The target is a GntR family transcriptional regulator from Synergistales.

Target sequence: MDIIDLKIRDYKNAREAAFEKIKEAIIKGHFKPGEKLVEQTLAQEMGVSRTPVREAIRRLEAEGFVISIPRKGVVVSRADKEEIVQLYSIRAELEGLAARWAIENADEDDIQKLDEAISRMEETVASGDLDGVVQSNALFHDAIAQASKSRILCTLLKTLQDNIQRFRFQSLHLPGRPEAALAEHKEIIAAIKEKKAEEADRLLKEHLQNACAAALAHMK

Starting binder: MIEKIRKLLRSDSPQSRIYGAGLLLVYAYRNGVGEDVREILKEIEDSDDDDETVQKAKEELKELERRQ

The two are predicted to dock like this:
């Protein structure tokens, strides 16, 4: 894992910046599951007061990234295998609906964005750029949500994506998984372009089951 | 699925309740807005959940009911 720069340089948005920097550190594994987060230490490293850090931690707790433990303070949350399976199952249902609505509602620009996400993933997989693979994978799923033309699905899927991001990061670091995920994405977009709603739904569920299995395999 | 949706919506976790609302939308899209969906919508209203995402899901469900 690369070193993450926690310094905040724009104090007008210190609360939002603290939230995003801590979240990124958790997702990328700089802060490990079970690790204690100390407000004073974070404030010092970020170059801000404790108030924006405290508020950022409250948002992280509300979103499930950290938990408060009596007498121990705030720690990075740890998901068990059953929770991961549940989150991926929920994602599969919502994305299946998004794909069905994308078939009904997508315009040419939406289809182009799906093609661009796949092209970006082809490039990052070929170059071995795993951070780029994670980003282009997220772009593909976001493009499906956007193509559905449903603000509620976009909101729901964004919330889910944030919560599973570290498992997605770990899953795509499994050897062979980036190439398999790319192939699966190509099948899904083909089904969407051919307006095969049931096939797109099934392919997305299978894809997300494979992603879940890869995430679980990484956990040991 | 209905039991999983109820369990999520009764959770102390706001995020679990958001997921429950999302799954209710999927269930209703597939099965229509029947008595089971209406009972759960009433539970959401009785809980006075002010979450913007839960409220948006509720409005989408009411629109789906209107179209059927």
């Amino acid at each position: 894992m690369d070193i993450i720069d926690l310094k905040i340089r724009d104090y007008k948005n210190a609360r939002e910046a603290a939230f995003e920097k801590i979240k990124e550190a958790i997702i990328k594994g700089h802060f490990k599951p079970g690790e204690k987060l100390v407000e004073q230490t974070l404030a010092q490293e970020m170059g801000v007061s404790r108030t924006p850090v405290r508020e950022a931690i409250r948002r992280l707790e509300a979103e499930g990234f950290v938990i408060s433990i009596p007498r121990k303070g705030v720690v990075v949350s740890r998901a068990d295998k059953e929770e991961i399976v549940q989150l991926y199952s929920i994602r599969a249902e919502l994305e299946g609906l998004a794909a069905r609505w994308a078939i009904e509602n997508a315009d040419e620009d939406d289809i182009q964005k799906l093609d661009e996400a796949i092209s970006r993933m082809e490039e990052t997989v070929a170059s071995g750029d795993l951070d780029g693979v994670v980003q282009s994978n997220a772009l593909f799923h976001d493009a499906i949500a956007q193509a559905s033309k449903s603000r509620i699905l976009c909101t729901l899927l964004k919330t889910l994506q944030d919560n599973i991001q570290r498992f997605r990061f770990q899953s795509l670091h499994l050897p062979g998984r980036p190439e398999a995920a790319l192939a699966e994405h190509k099948e899904i977009i083909a089904a969407i372009k051919e307006k095969k709603a049931e096939e797109a739904d099934r392919l997305l569920k299978e894809h997300l089951q494979n992603a879940c299995a890869a995430a679980l395999a990484h956990m040991k | 699925m209905i039991e999983k949706i109820r369990k999520l919506l009764r959770s102390d976790s706001p995020q679990s309740r958001i997921y429950g609302a999302g799954l209710l939308l999927v269930y209703a899209y597939r099965n229509g807005v029947g008595e089971d969906v209406r009972e759960i919508l009433k539970e959401i209203e009785d809980s006075d959940d002010d979450d913007e995402t839960v409220q948006k899901a509720k409005e989408e469900l009411k629109e789906l009911e209107r179209r059927q």

Every structure and binding effect described here is a computed prediction, and none has been measured.

The first trial changes the binder's glutamine 15 to serine, leucine 23 to valine and valine 26 to methionine. This is predicted to be a much weaker hit than the starting design, which remains the reference. All three original side chains lie on helix 2: Gln15 meets the target's Glu63, Leu23 its Ile90 and Glu93, and Val26 its Glu93, Leu94 and Leu97. Shortening two and lengthening the third may spoil the fit, but the variant cannot be placed reliably enough to tell.

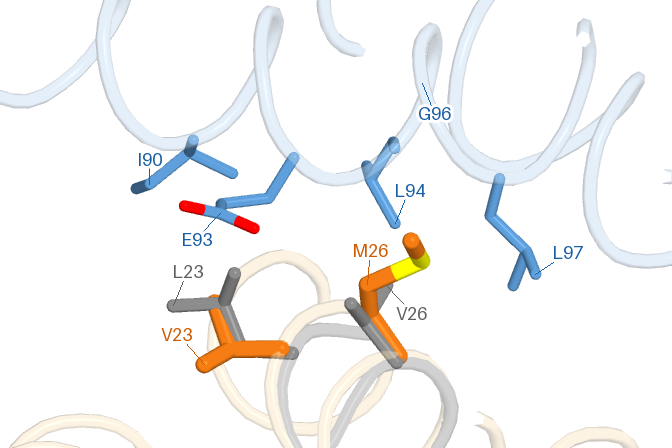
Valine 26 to methionine and leucine 23 to valine, overlaid on the reference pose near the target's Ile90, Glu93 and Leu97, with old side chains gray, new ones orange and target residues blue. Here and below, any dashes link polar atoms that lie close in one sampled model; the text goes by what most predictions agree on, which may be fewer bonds.

Were the binder to take on leucine 23 to phenylalanine and arginine 30 to histidine, the predicted result would be a large loss of binding. Arg30 forms salt bridges with the target's Glu93 and Asp201, which a shorter, mostly neutral histidine would struggle to replace. No dependable pose emerges.

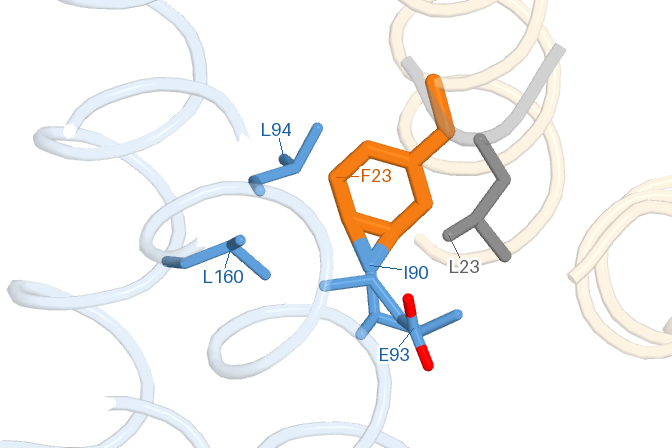
Leucine 23 to phenylalanine, beside the target's Ile90, Glu93, Leu94 and Leu160.

Once isoleucine 18 to lysine and tyrosine 19 to histidine are made, the modelled interaction is about as good as the reference's. The binder sits differently, however. Ile18 grazed the target's Leu156, while Tyr19 rested against its Leu87, Ile90 and Leu160 and hydrogen bonded to Asn163. Now Lys18 brushes the target's Ala217 and His19 meets Asn210. The tie therefore says little about how these residues suit the original site, and neither is kept.

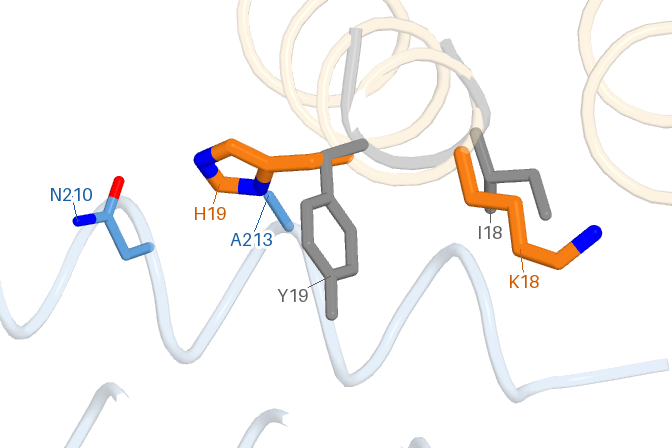
Tyrosine 19 to histidine and isoleucine 18 to lysine, with the old binder overlaid on the new pose near the target's Asn210 and Ala213.

The model says leucine 23 to phenylalanine, paired with arginine 30 to glutamine, greatly weakens the interface. The binder's position becomes uncertain. Glutamine can hydrogen bond but has no charge to offer the target's acids, and a rigid ring at 23 may also crowd the target's Ile90.

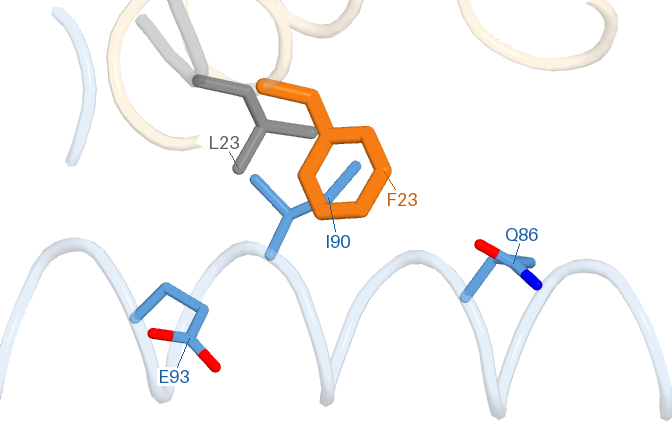
Leucine 23 to phenylalanine, beside the target's Gln86, Ile90 and Glu93.

A binder with leucine 41 to isoleucine and alanine 57 to isoleucine is a stronger predicted hit, and becomes the reference. Position 41, on helix 3, makes no lasting contact with the target either way. Position 57, on helix 4, keeps its contact with the target's Ile152, where a larger branched side chain plausibly covers more nonpolar surface. Binder Thr53 loosens its contact with the target's Thr155. Neither change is tested alone, so the credit stays shared.

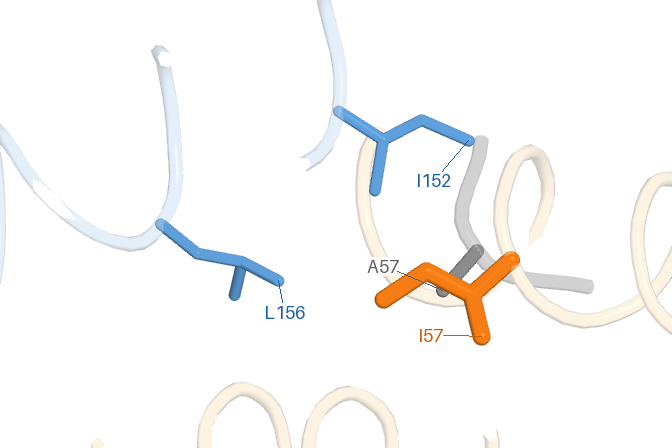
Alanine 57 to isoleucine, beside the target's Ile152 and Leu156.

With leucine 8 to isoleucine and glutamate 60 to valine, the expected result is a steep loss of binding, and no trustworthy pose. Leu8, on helix 1, only skims the target's Gln86 and Ile90, as Glu60 does its Ile152. Such light contacts do not explain the drop. Both replacements branch close to the backbone, which may strain the binder's helices.

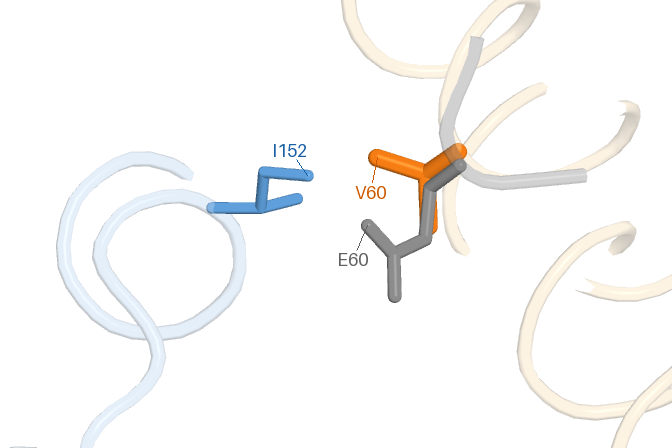
Glutamate 60 to valine, overlaid on the reference pose near the target's Ile152.

Changing glutamine 15 to aspartate and threonine 53 to lysine badly undermines the predicted interaction. In the current reference, Gln15 leans on the target's Thr159, and Thr53 lightly meets its Thr155 and Leu156. Both changes bring charge to uncharged surface, where shedding water could be costly, though there is no reliable pose to confirm this.

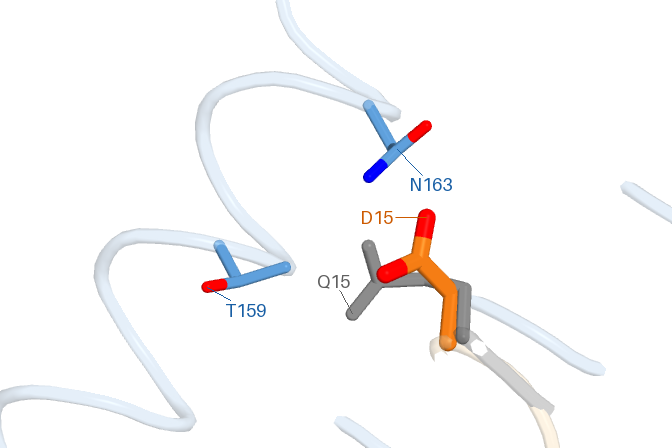
Glutamine 15 to aspartate, overlaid on the reference pose near the target's Thr159 and Asn163.

According to the model, leucine 25 to tyrosine with arginine 30 to asparagine weakens the interface sharply. Where Leu25 grazed the target's Trp101 and Ile152, Tyr25 settles against Leu97 and Trp101. But Asn30 holds no steady contact, so the salt bridges to the target's Glu93 and Asp201 vanish. Binder Tyr29 also moves its hydrogen bond from the target's Glu104 to Trp101, and binder Lys56 leaves the target's Ile152. The added packing apparently cannot offset these losses.

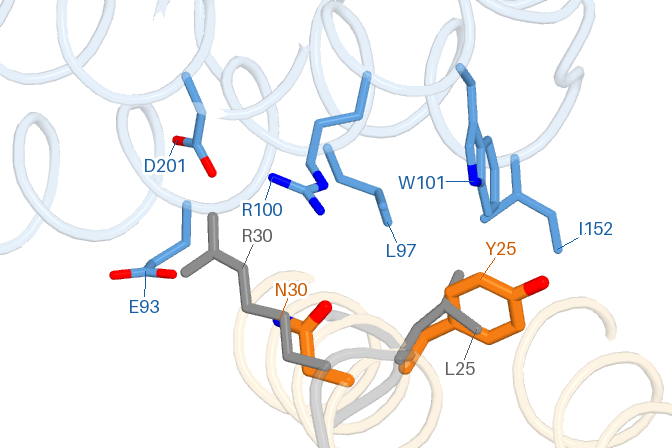
Arginine 30 to asparagine and leucine 25 to tyrosine, near the target's Glu93, Leu97, Trp101 and Asp201.

A binder carrying leucine 23 to phenylalanine, tyrosine 29 to phenylalanine and arginine 30 to tyrosine is a far weaker hit in the prediction. Tyr29 lies against the target's Leu97 and Trp101 and hydrogen bonds to Glu104. Phenylalanine keeps the ring but lacks the hydroxyl for that bond, and the charge at 30 goes too. With no clear pose, these effects cannot be separated.

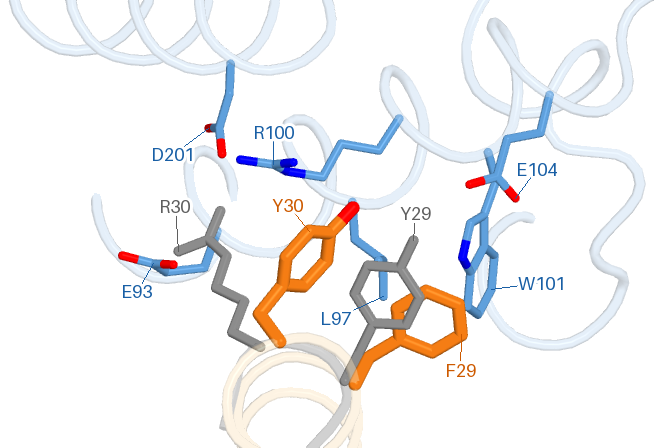
Tyrosine 29 to phenylalanine and arginine 30 to tyrosine, overlaid on the reference pose near the target's Glu93, Trp101, Glu104 and Asp201.

Were the binder to adopt glycine 22 to arginine, leucine 25 to isoleucine and arginine 30 to alanine, predicted binding would fall heavily. The model cannot settle on a placement. Gly22 sits near the target's Leu94 and Leu156, probably a cramped, oily spot for arginine, while alanine at 30 cannot form salt bridges.

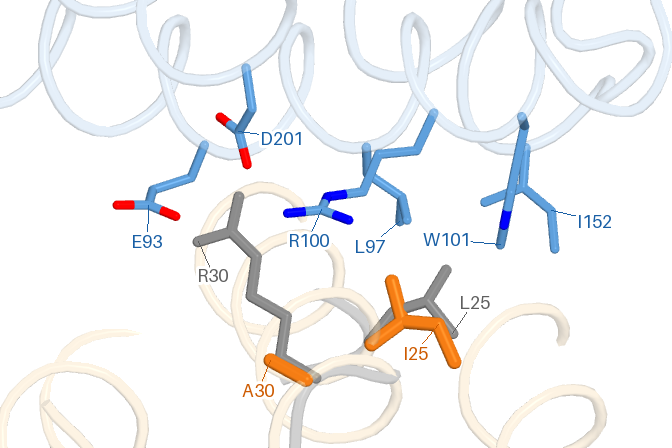
Arginine 30 to alanine and leucine 25 to isoleucine, overlaid on the reference pose near the target's Glu93, Leu97, Trp101 and Asp201.

Once isoleucine 18 to arginine, leucine 25 to tyrosine and arginine 30 to tryptophan are in place, the computed interaction is severely undermined and the pose is unclear. Arg18 brings charge toward the target's nonpolar Leu156, and Trp30 offers bulk where acids await a positive partner. Every replacement of Arg30 so far belongs to a much poorer variant, which suggests its charge and reach matter.

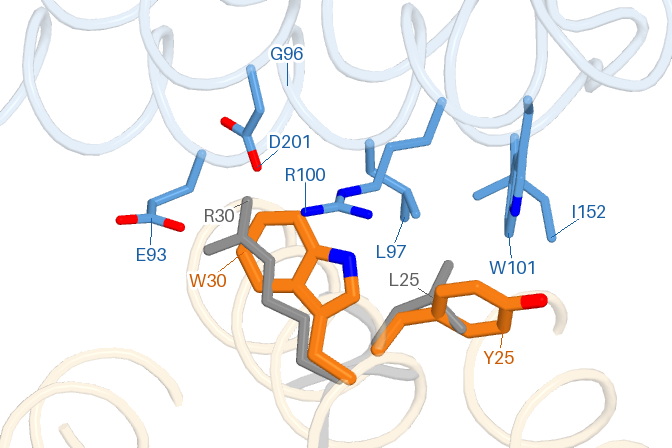
Arginine 30 to tryptophan and leucine 25 to tyrosine, overlaid on the reference pose near the target's Glu93, Arg100, Trp101 and Asp201.

The model says glutamine 15 to isoleucine with tyrosine 19 to tryptophan strengthens the interface, and both join the reference. Trp19 retains the tyrosine's contacts with the target's Leu87, Ile90 and Leu160 and adds Thr159, though the hydrogen bond to Asn163 is lost. Ile15 sits lightly by the target's Ala62, Thr159 and Asn163, where Gln15 pressed on Thr159. Broader nonpolar coverage may be worth more here than that hydrogen bond.

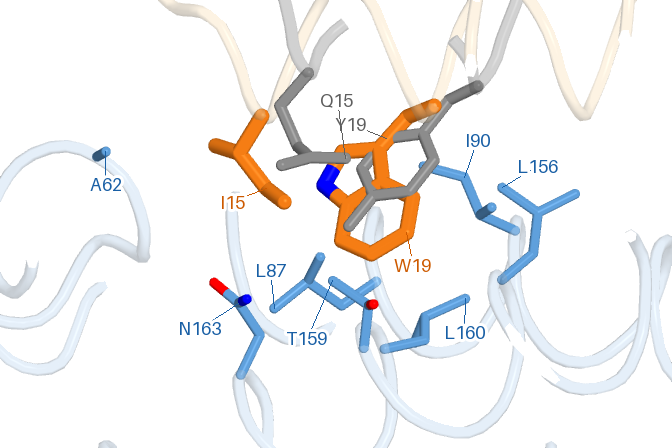
Tyrosine 19 to tryptophan and glutamine 15 to isoleucine, near the target's Ala62, Leu87, Ile90, Thr159, Leu160 and Asn163.

With leucine 25 to serine and isoleucine 57 to methionine, the binder is a much weaker predicted hit, with no convincing pose. Leu25 skims the target's Leu97, Trp101 and Ile152, and Ile57 now rests on its Ile152 and Leu156. A small polar serine could leave a gap in this oily patch, and flexible methionine may fit less snugly than isoleucine.

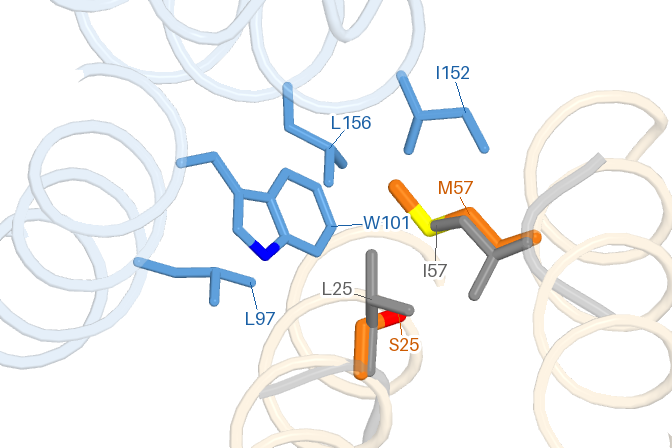
Isoleucine 57 to methionine and leucine 25 to serine, overlaid on the reference pose near the target's Leu97, Trp101, Ile152 and Leu156.

Taking on isoleucine 15 to valine and lysine 56 to histidine would bring a loss of predicted binding, though not a drastic one. Val15 brushes the target's Glu63 and Thr159, in place of light contacts with Ala62, Thr159 and Asn163. His56 lies against the target's Ile152 just as lysine did. These small differences do not clearly account for the decline.

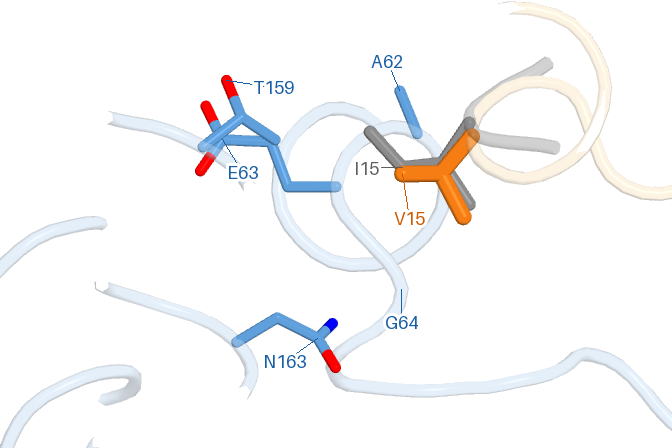
Isoleucine 15 to valine, beside the target's Ala62, Glu63, Thr159 and Asn163.

After leucine 23 to valine and tyrosine 29 to methionine, the modelled interaction is deeply undermined, and the binder has no well-defined position. Valine may be too short to cover the target's Ile90 and Glu93 as leucine does. Methionine offers neither a ring to lay against the target's Trp101 nor a hydroxyl for Glu104.

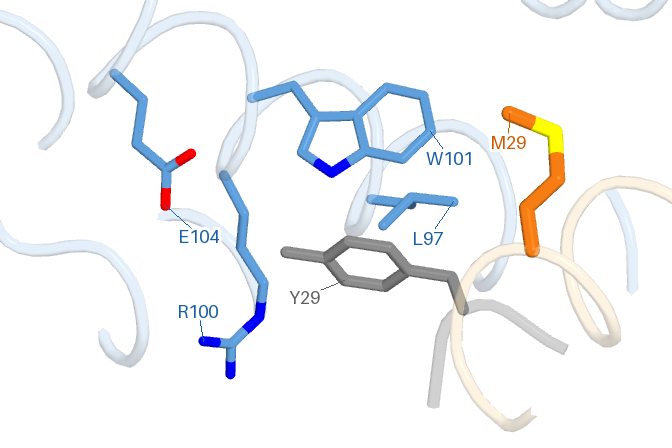
Tyrosine 29 to methionine, beside the target's Leu97, Trp101 and Glu104.

In the model, isoleucine 15 to glutamine with tyrosine 29 to lysine weakens the interface greatly. The restored Gln15 touches and hydrogen bonds to the target's Thr159, and Trp19 trades its packing there for a hydrogen bond. Binder Leu8 gains contact with the target's Ile90, while binder Glu60 leaves its Ile152. Lys29 still meets the target's Trp101 but loses Leu97 and the bond to Glu104. Since earlier references tolerated Gln15, losing the ring at 29 seems the likelier cause.

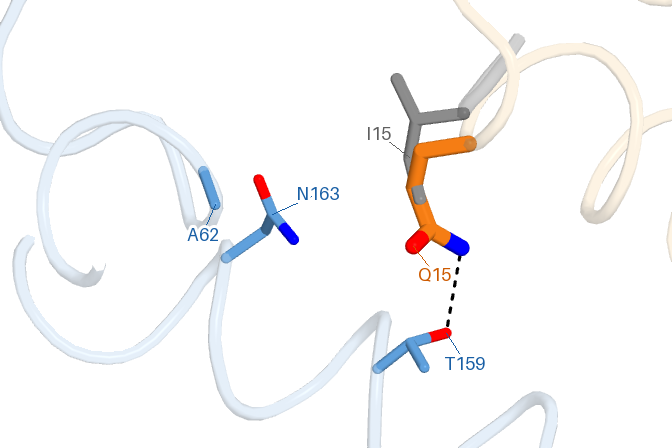
Isoleucine 15 to glutamine, beside the target's Ala62, Thr159 and Asn163.

A binder with leucine 23 to lysine, leucine 25 to valine and glutamate 60 to glutamine is computed to be a far weaker hit, and its placement is unresolved. Lysine could in principle pair with the target's Glu93, but it also brings charge beside Ile90. Val25 shortens a nonpolar side chain near the target's Trp101, and Gln60 removes a charge by its Ile152. Any of these may contribute.

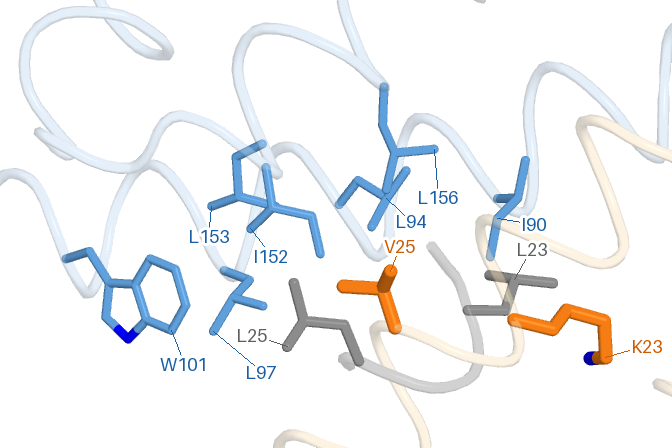
Leucine 25 to valine and leucine 23 to lysine, near the target's Ile90, Leu94, Leu97, Trp101 and Ile152.

Were the binder to take on tyrosine 29 to histidine, threonine 53 to leucine and isoleucine 57 to valine, the predicted result would be an improvement in binding. All three are kept. His29 holds a ring against the target's Leu97 and Trp101, and hydrogen bonds to Trp101 instead of Glu104. Leu53 rests on the target's Thr155, where Thr53 rested on Leu156. Val57 meets the target's Ile152 and Leu156 more lightly than isoleucine did, and binder Ile15 gains contact with the target's Gly64. Histidine shares tyrosine's pairing of a ring with a polar group, which may explain why it fits, but no single change can claim the gain.

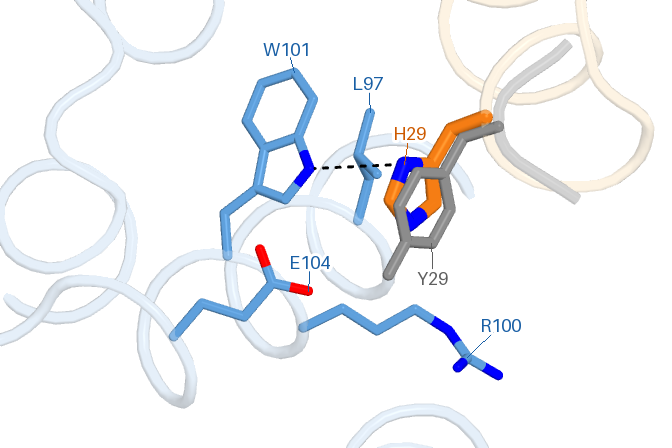
Tyrosine 29 to histidine, beside the target's Leu97, Arg100, Trp101 and Glu104.

That variant is the best design overall, predicted to bind far better than the start, with a confidently modelled interface. It carries Ile15, Trp19, His29, Ile41, Leu53 and Val57.

Final binder: MIEKIRKLLRSDSPISRIWGAGLLLVYAHRNGVGEDVREIIKEIEDSDDDDELVQKVKEELKELERRQ

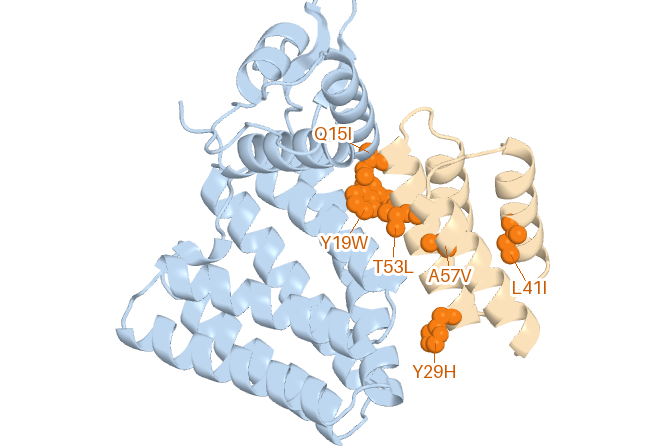
The final complex, with the target pale blue, the binder pale orange and side chains that differ from the start as orange spheres.

For this target, the predictions favor a mostly nonpolar face on the binder's helix 2, with polar contacts at one end. Position 19 suits a large aromatic over the target's Leu87, Ile90, Thr159 and Leu160, accompanied by isoleucine at 15 near its Glu63 and Gly64. Along the middle, the best design retains Leu23, Leu25 and Val26 against the target's Ile90, Glu93, Leu94, Leu97 and Trp101. Position 29 appears to want a ring that can hydrogen bond, and position 30 an arginine to pair with the target's Glu93. Helix 4 adds support, with Leu53 on the target's Thr155, and Lys56 and a branched nonpolar residue at 57 by its Ile152.

The predictions argue against replacing Arg30, resizing Leu23 or Leu25, giving up the ring or its polar group at 29, and putting charge at 22 or 23. Because every trial combines changes, these are patterns across variants, and the warning about Arg30 is the best supported.